# Mutating a minibinder against Panagrellus redivivus reverse transcriptase

Target, reverse transcriptase from Panagrellus redivivus (possibly a single domain of it): MGKGLKLPLNCRRCHSAPETLAHVMGTCSKNNGLINQRHNQVLDLVKKTAGRQKDPKANLQIEPTIKTASGNFRPDLLYVTEKEIHVIDVTCPIEGGQNMQDSRTGKLQKYEPLRQHLEETHGKKATVQTIVIGMLGAWDPENFTTLTSLDIPRHRQVTLARRSIEASIDGTRRIYATHVRKA

Starting minibinder: SKKKKYKKIAREYLKKMRKVLRPVLEKKDISLPDLDEESKKEFGISFEELFEEFWDVIEEEEE

Structure prediction before any mutation:
């Protein structure tokens, strides 16, 4: 109990956790709106870039609710082609340790029941893929595989990567600046 | 121009910021006071100030 008495070591805004970089940028309840805005700005860039495709037999769905026997799922994107179905989520974990890989693995596990459901109902191969961009701008090279699955040509993938990294950093900057100034 | 010089300086700060922060983030999360001390030690400005300077460089890039 000495820590609680000596420091309100807890966050200056939510008072419920230690005020660390990871807490402030990723989980603080008082920052939820800006945290969600960071995610949504990256998603907006991805969906706009993927929406420029011209294949009339491909269908891109934004945040669809999909009902299954295992429950309801709402992935960020569902991309349906003649050959395959891609379940795609965007995530912005803090860099460090295995956090980027753990975020990717967690999305795979979360959506595995949806992947199976889609294969059964559409008779096509389905995958779960992730776009993982660190809160401080780290880019996971596996993201390019996801962008290729969205039929985004390579030159647009490079531009999208740069702009998505900038959006993540700007979102994190806004969270940090707002958090310290509200104190 | 002074803007181009500042853009180069801000890019160099970004590279150093990522190097300084990466080992710390890999070992343990960092408190905001400790982060500010590291930023001041390395760059002479608070972490908030470093982010604002970095973002000024990013915002000047367009089509």
């Amino acid at each position: 109990m000495g820590k609680g008495l000596k420091l309100p070591l807890n966050c200056r805004r939510c008072h419920s956790a230690p005020e660390t970089l990871a807490h402030v940028m990723g989980t603080c309840s008082k920052n939820n709106g800006l945290i969600n805005q960071r995610h949504n700005q990256v998603l907006d860039l991805v969906k706009k870039t993927a929406g420029r495709q011209k294949d009339p037999k491909a269908n891109l769905q934004i945040e669809p609710t999909i009902k299954t026997a295992s429950g309801n799922f709402r992935p960020d994107l569902l991309y349906v082609t003649e050959k395959e179905i891609h379940v795609i989520d965007v995530t912005c974990p803090i860099e460090g340790g295995q956090n980027m890989q753990d975020s990717r693995t967690g999305k795979l596990q979360k959506y595995e029941p949806l992947r199976q459901h889609l294969e059964e109902t559409h008779g096509k191969k389905a995958t779960v893929q992730t776009i993982v961009i660190g809160m401080l701008g780290a880019w996971d090279p596996e993201n390019f595989t996801t962008l290729t699955s969205l039929d985004i040509p390579r030159h647009r993938q490079v531009t999208l990567a740069r702009r998505s990294i900038e959006a993540s950093i700007d979102g994190t900057r806004r969270i940090y600046a707002t958090h310290v100034r509200k104190a | 121009s002074k803007k181009k010089k500042y853009k180069k300086i801000a890019r160099e700060y970004l590279k150093k910021m990522r190097k300084v922060l990466r080992p710390v983030l890999e070992k343990k999360d960092i408190s905001l006071p400790d982060l500010d001390e590291e930023s001041k030690k390395e760059f002479g400005i608070s972490f908030e100030e470093l982010f604002e300077e970095f973002w000024d460089v990013i915002e000047e890039e367009e089509e």

All structures and binding outcomes here were predicted by computation, and none was measured.

## Design 1: Glu62Lys

Binder Glu62, in helix 3, became lysine. The starting sequence, the first reference, could not be placed reliably on the target, so the glutamate had no known partners.

The mutation was predicted to boost binding, and this design became the reference. Lys62 grazed target Glu166. Replacing a negative charge with a positive one near that carboxylate probably turned repulsion into attraction.

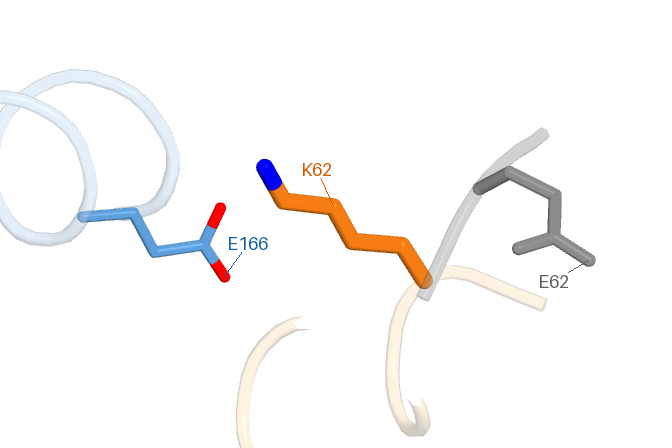
Glu62Lys beside target Glu166, with the old side chain in gray, the new one in orange and the target in blue. Here and below, any dashes link polar atoms that lie close in one sampled model; the text follows the consensus of the predictions, so the two can differ.

## Design 2: Leu35Gln

Glutamine replaced binder Leu35, a helix 2 residue that rested against target Leu21.

Computed binding went down sharply, and Leu35 was kept. The binder no longer had a well-defined position on the target. Glutamine is close to leucine in size, but its amide is costly to bury without hydrogen-bond partners, which suggests that this spot needed a nonpolar side chain.

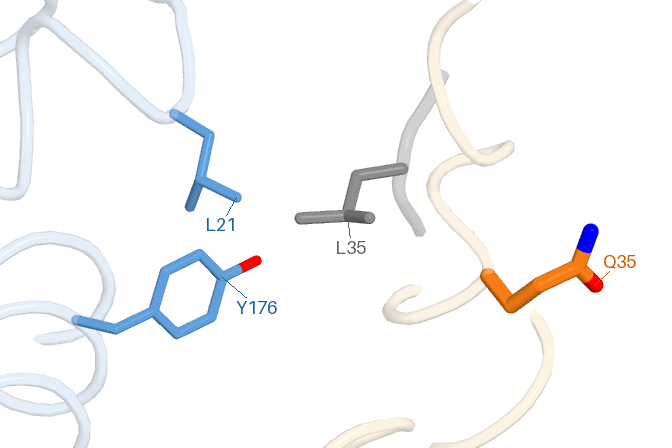
Leu35Gln laid onto the earlier design's pose, with target Leu21 and Tyr176.

## Design 3: Ile30Val

Ile30, in the binder's loop between helices 1 and 2, was shortened to valine. Its backbone had been hydrogen-bonded to that of target Leu21.

This was predicted to diminish binding, so the reference stood. No dependable model of the complex emerged. Valine can make the same backbone bond, so the contacts did not explain the loss, though a shorter side chain may have supported the loop less well.

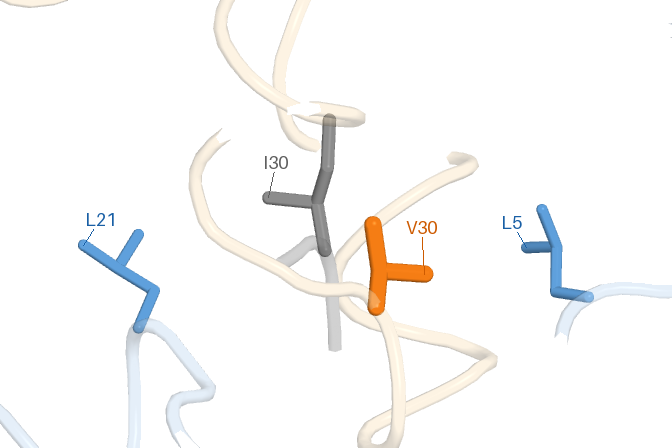
Ile30Val with target Leu5 and Leu21.

## Design 4: Glu48Leu/Phe54Leu

Two residues in binder helix 3 became leucine. Glu48 had lain against target Tyr176 and formed a salt bridge with target Arg181, while Phe54 had touched target Ile169.

Computed binding went up, and both mutations were carried forward. Leu48 nestled against target Tyr176, Ala177 and Val180, whereas Leu54 had no consistent partner. Target Leu21 gained contact with binder Ile30 and lost it with binder Leu32, which now met target Thr20. Covering a nonpolar patch with Leu48 may have been worth more than the salt bridge, but neither mutation was tested alone.

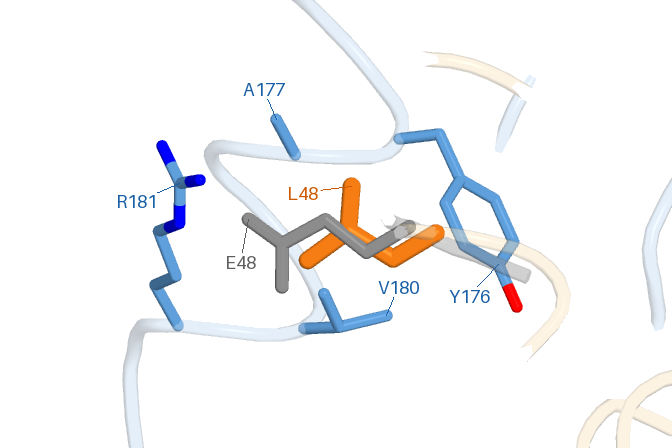
Glu48Leu with target Tyr176, Ala177, Val180 and Arg181.

## Design 5: Met17Phe/Leu21Gln

Both mutations fell in binder helix 1, where Met17 had made no lasting contact and the binder's own Leu21 had leaned on target Leu136.

The pair was predicted to diminish binding greatly and was dropped. The binder shifted, with Phe17 lying against target Leu136, Gly137 and Ala138 and Gln21 left without a stable partner. Binder Lys28 picked up contacts with target Ala22 and Ile94, but binder Asp29 lost its hydrogen bonds to target Thr20 and Ala22. The larger ring, the loss of a hydrophobic leucine, or both may have pulled the loop out of place.

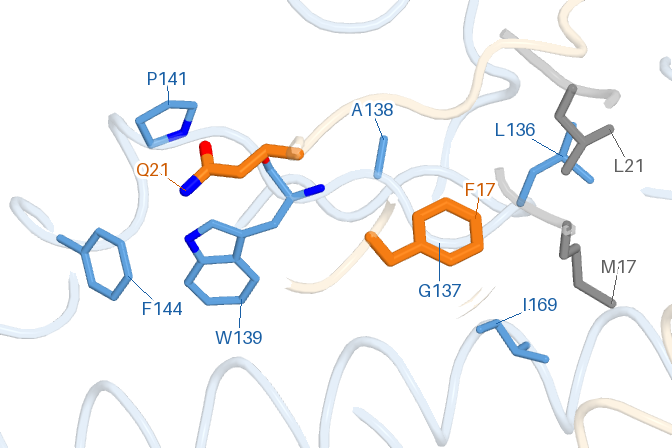
Met17Phe/Leu21Gln, with the old binder laid onto the new pose, near target residues including Leu136, Gly137 and Ala138.

## Design 6: Arg18Pro

Proline took the place of binder Arg18, which had brushed target Leu136, Gly137 and Ala138 from helix 1.

Computed binding fell steeply, and the reference kept its arginine. The complex could not be modelled with confidence. Proline lacks the amide hydrogen that helical hydrogen bonding requires, so a distorted helix is a likelier cause than the loss of such light contacts.

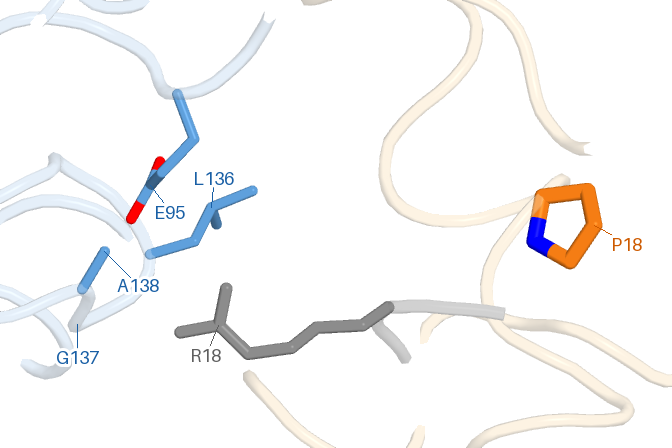
Arg18Pro laid onto the earlier design's pose, with target Glu95, Leu136, Gly137 and Ala138.

## Design 7: Phe51Leu

Binder Phe51, in helix 3, was changed to leucine. Its ring had sat among target Leu136, Ile169, Thr172 and Arg173.

A large drop in predicted binding followed, and the reference was unchanged. The binder found no convincing placement. In this sequence context, the interface may have relied on the ring's reach to connect the target's Leu136 loop with the neighboring target helix.

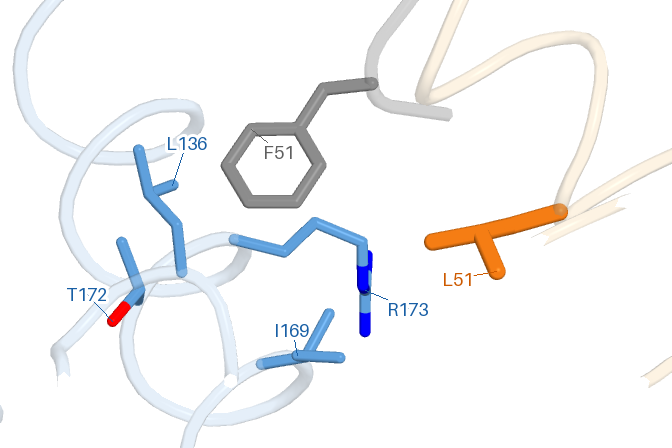
Phe51Leu laid onto the earlier design's pose, with target Leu136, Ile169, Thr172 and Arg173.

## Design 8: Leu32Tyr/Phe47Lys

Binder Leu32 in helix 2 became tyrosine, and Phe47 in helix 3 became lysine. Leu32 had shared a backbone hydrogen bond with target Glu19 and fitted against target Glu19, Thr20, Val24 and Tyr176. Phe47 had also touched that tyrosine.

Computed binding went far down, and neither mutation was retained. There was no trustworthy structure from which to read new contacts. Tyrosine may have crowded a snug site, or lysine may have put a charge where nonpolar contact was needed.

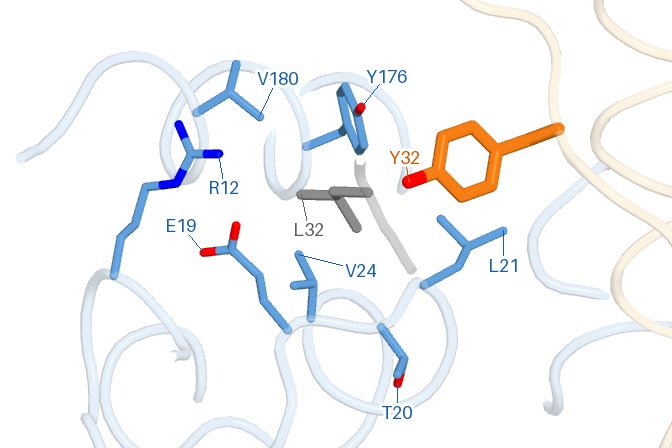
Leu32Tyr laid onto the earlier design's pose, near target residues including Glu19, Thr20, Val24 and Tyr176.

## Design 9: Ile30Tyr

Tyrosine was introduced in the binder's loop at Ile30, which both touched target Leu21 and hydrogen-bonded to its backbone.

The mutation was predicted to diminish binding severely and was set aside. Tyr30 only skimmed target Glu19, Thr20 and Leu21, and the backbone bond disappeared. Binder Asp29 also stopped packing against target Ala22. New contacts from binder Tyr6 to target Arg162 and Glu166, and from binder Leu48 to target Arg181, did not compensate. The rigid ring was probably too bulky to let the loop sit close.

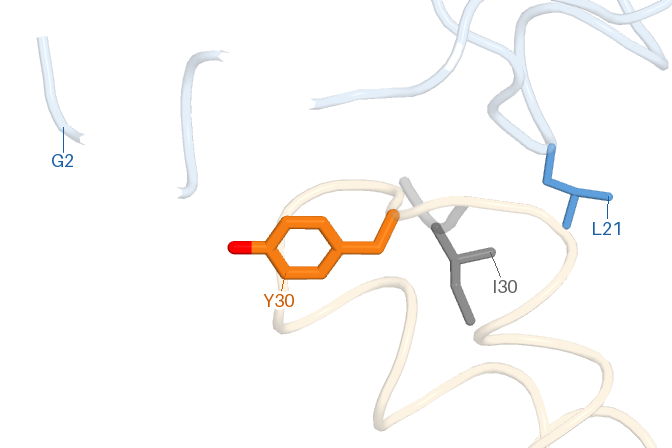
Ile30Tyr with target Gly2 and Leu21.

## Design 10: Asp34Trp/Lys62Ser

Binder Asp34, a helix 2 residue with no regular target partner, became tryptophan. Binder Lys62, which lay against target Glu166, became serine.

Computed binding went down, leaving the reference as it was. Trp34 reached target Lys3 and Gly4, while Ser62 scarcely met target Glu166. Binder Asp29 lost its hold on target Ala22 and binder Leu35 left target Tyr176, although binder Leu32 regained target Leu21. Losing the positive charge may have hurt, or the tryptophan may have disturbed the nearby loop.

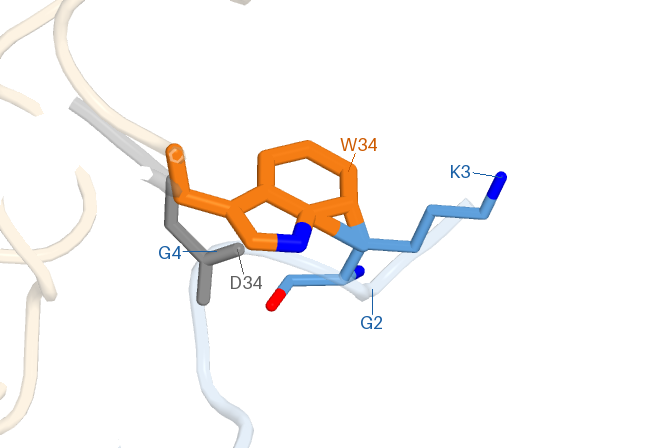
Asp34Trp with target Gly2, Lys3 and Gly4.

## Design 11: Ile30Met

Methionine replaced binder Ile30, the loop residue that rested on target Leu21 and bonded to its backbone.

This change was predicted to boost binding and gave a new reference. Met30 preserved the backbone bond but not the packing, and binder Tyr6 gained contact with target Arg162. The local contacts offered no clear reason for the gain. Perhaps a long, flexible side chain suited the loop better than short, branched valine or bulky tyrosine.

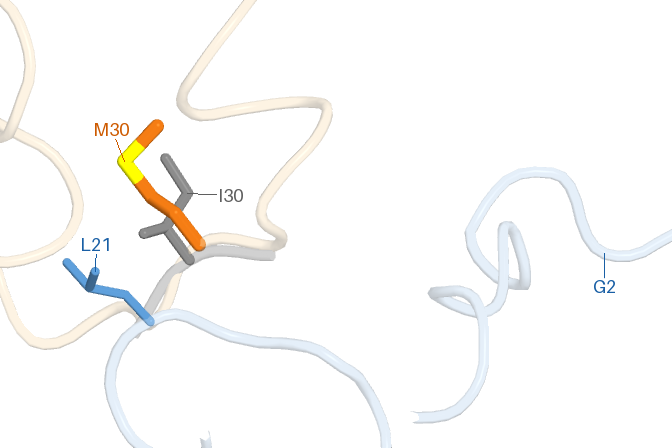
Ile30Met with target Gly2 and Leu21.

## Design 12: Met17Leu/Leu32Ile

Binder Met17, still without a persistent contact, became leucine. Binder Leu32, which touched target Glu19, Thr20, Val24 and Tyr176, became isoleucine.

Predicted binding dropped heavily, and the pair was not adopted. Leu17 found no lasting partner, while Ile32 kept the backbone bond to target Glu19 and traded target Thr20 for target Leu21. Binder Leu25 met target Glu95, and binder Lys62 formed a salt bridge with target Glu166. However, binder Tyr13 lost a hydrogen bond to target Leu136, and binder Asp29 lost its packing with target Ala22. These modest exchanges did not account for so large a drop, though a branched residue at position 17 might have unsettled helix 1.

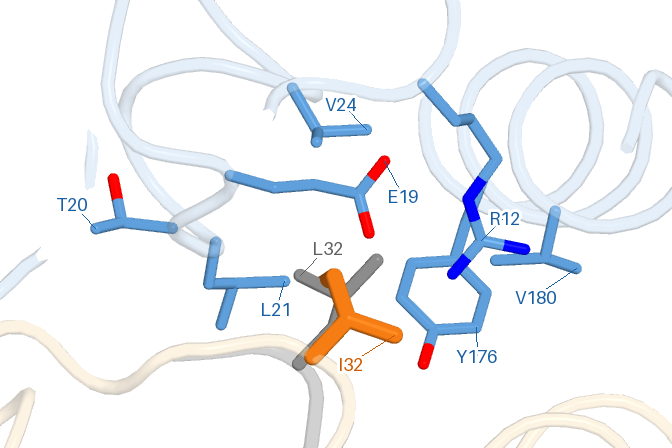
Leu32Ile near target residues including Glu19, Thr20, Leu21, Val24 and Tyr176.

## Design 13: Val24Lys

In binder helix 1, lysine was substituted for Val24, which had been in contact with target Ile94.

Computed binding went down by a wide margin, so valine stayed. Lys24 had no firm contact with the target. Farther along the helix, binder Tyr6 lost target Arg162 and Glu166, and binder Tyr13 lost its hydrogen bond to target Leu136. A charge facing a hydrophobic surface probably loosened the seating of helix 1.

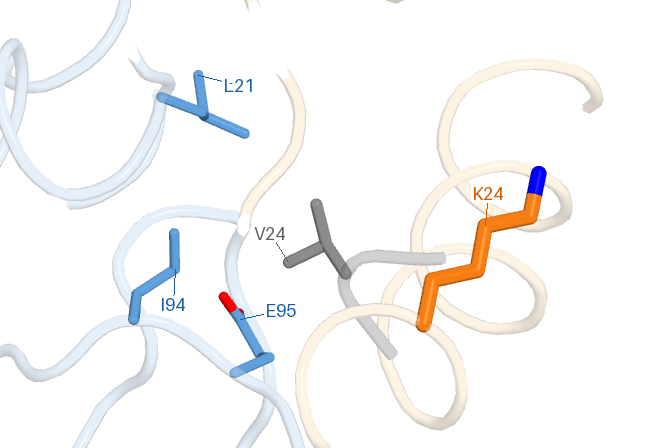
Val24Lys with target Leu21, Ile94 and Glu95.

## Design 14: Leu32Ile/Leu35Ile

Two leucines in binder helix 2 became isoleucine. Leu32 had contacted target Glu19, Thr20, Val24 and Tyr176, and Leu35 had contacted target Leu21 and Tyr176.

Together they were predicted to boost binding, and both entered the reference. Ile32 kept all the old contacts and added target Leu21, while Ile35 touched only that leucine. Binder Leu21 and Val24 also closed in on it, and binder Arg18 formed a salt bridge with target Glu95. Binder Tyr6 gave up target Arg162 and Glu166, and binder Tyr13 its bond to target Leu136.

A tighter hydrophobic cluster around target Leu21 plausibly outweighed those losses. Since Leu32Ile was also in design 12, the drop there probably arose from Met17Leu or from that particular pairing.

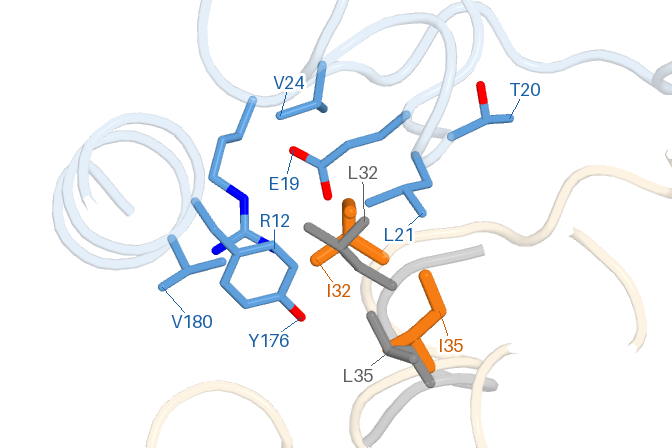
Leu32Ile/Leu35Ile near target residues including Glu19, Thr20, Leu21, Val24 and Tyr176.

## Design 15: Lys28Gly/Phe51Leu

Binder Lys28, a loop residue with no sustained target contact, became glycine. Binder Phe51, now against target Leu136, Thr172, Arg173 and Tyr176, became leucine.

Computed binding went up, and both mutations were kept. The Gly28 backbone hydrogen-bonded to target Asn99, and Leu51 held on to target Arg173 and Tyr176. Binder Asp29 gained packing with target Ala22, while binder Val24 and Leu25 released target Ile94 and Glu95, respectively.

Glycine allows backbone angles that other residues disfavor, which may have helped the loop settle. Phe51Leu alone had greatly diminished predicted binding in design 7, so Gly28 or the mutations adopted in between apparently made leucine acceptable.

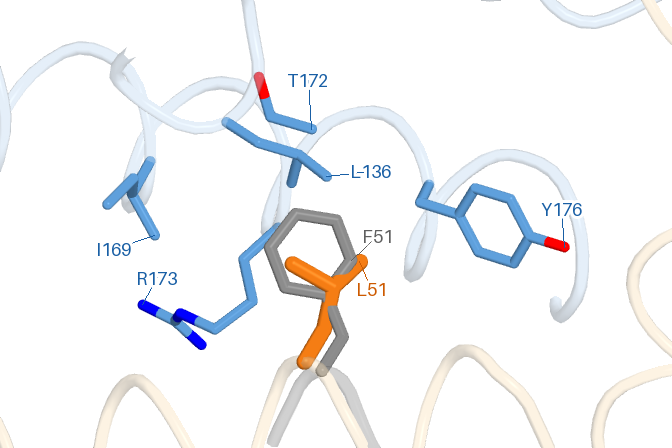
Phe51Leu with target Leu136, Ile169, Thr172, Arg173 and Tyr176.

## The resulting minibinder

Design 15 was the best overall, with predicted binding far above that of the start and a confidently modelled interface. It carried Lys28Gly/Ile30Met/Leu32Ile/Leu35Ile/Glu48Leu/Phe51Leu/Phe54Leu/Glu62Lys.

Final sequence: SKKKKYKKIAREYLKKMRKVLRPVLEKGDMSIPDIDEESKKEFGISFLELLEELWDVIEEEKE

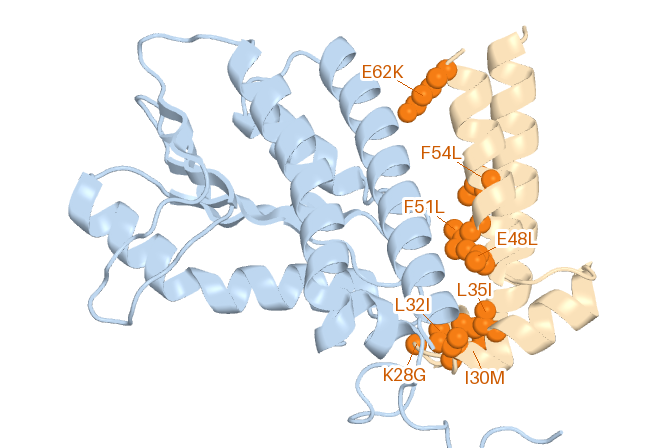
The whole final complex, with the target in pale blue, the binder in pale orange and side chains that differ from the start as orange spheres.

## What this target wants from a binder

The predictions favored aliphatic side chains at binder positions 21, 24, 32 and 35, clustered around target Leu21. They also favored a close-fitting binder loop, with Gly28 bonded to target Asn99, Asp29 bonded to target Thr20, Leu21 and Ala22, and flexible methionine at position 30. From binder helix 1, Leu14 and Met17 covered target Leu136, and Arg18 paired with target Glu95.

Along binder helix 3, the best model placed hydrophobic residues 47, 48 and 51 on target Tyr176, and 54, 55 and 58 on the stretch from target Glu166 to Arg173. Complementary charges flanked them, with binder Glu52 meeting target Arg173 and Arg181, and binder Lys62 meeting target Glu166.

The predictions disfavored polar or charged residues at binder positions 24 and 35, proline at 18, and valine or tyrosine at 30. Paired mutations argued, less conclusively, against replacing Met17 or Lys62, placing polar residues at 21 or 47, and adding large rings at 32 or 34. Leucine at 51 was favored only alongside other changes, so a mutation rejected in one sequence can merit another test in a different one.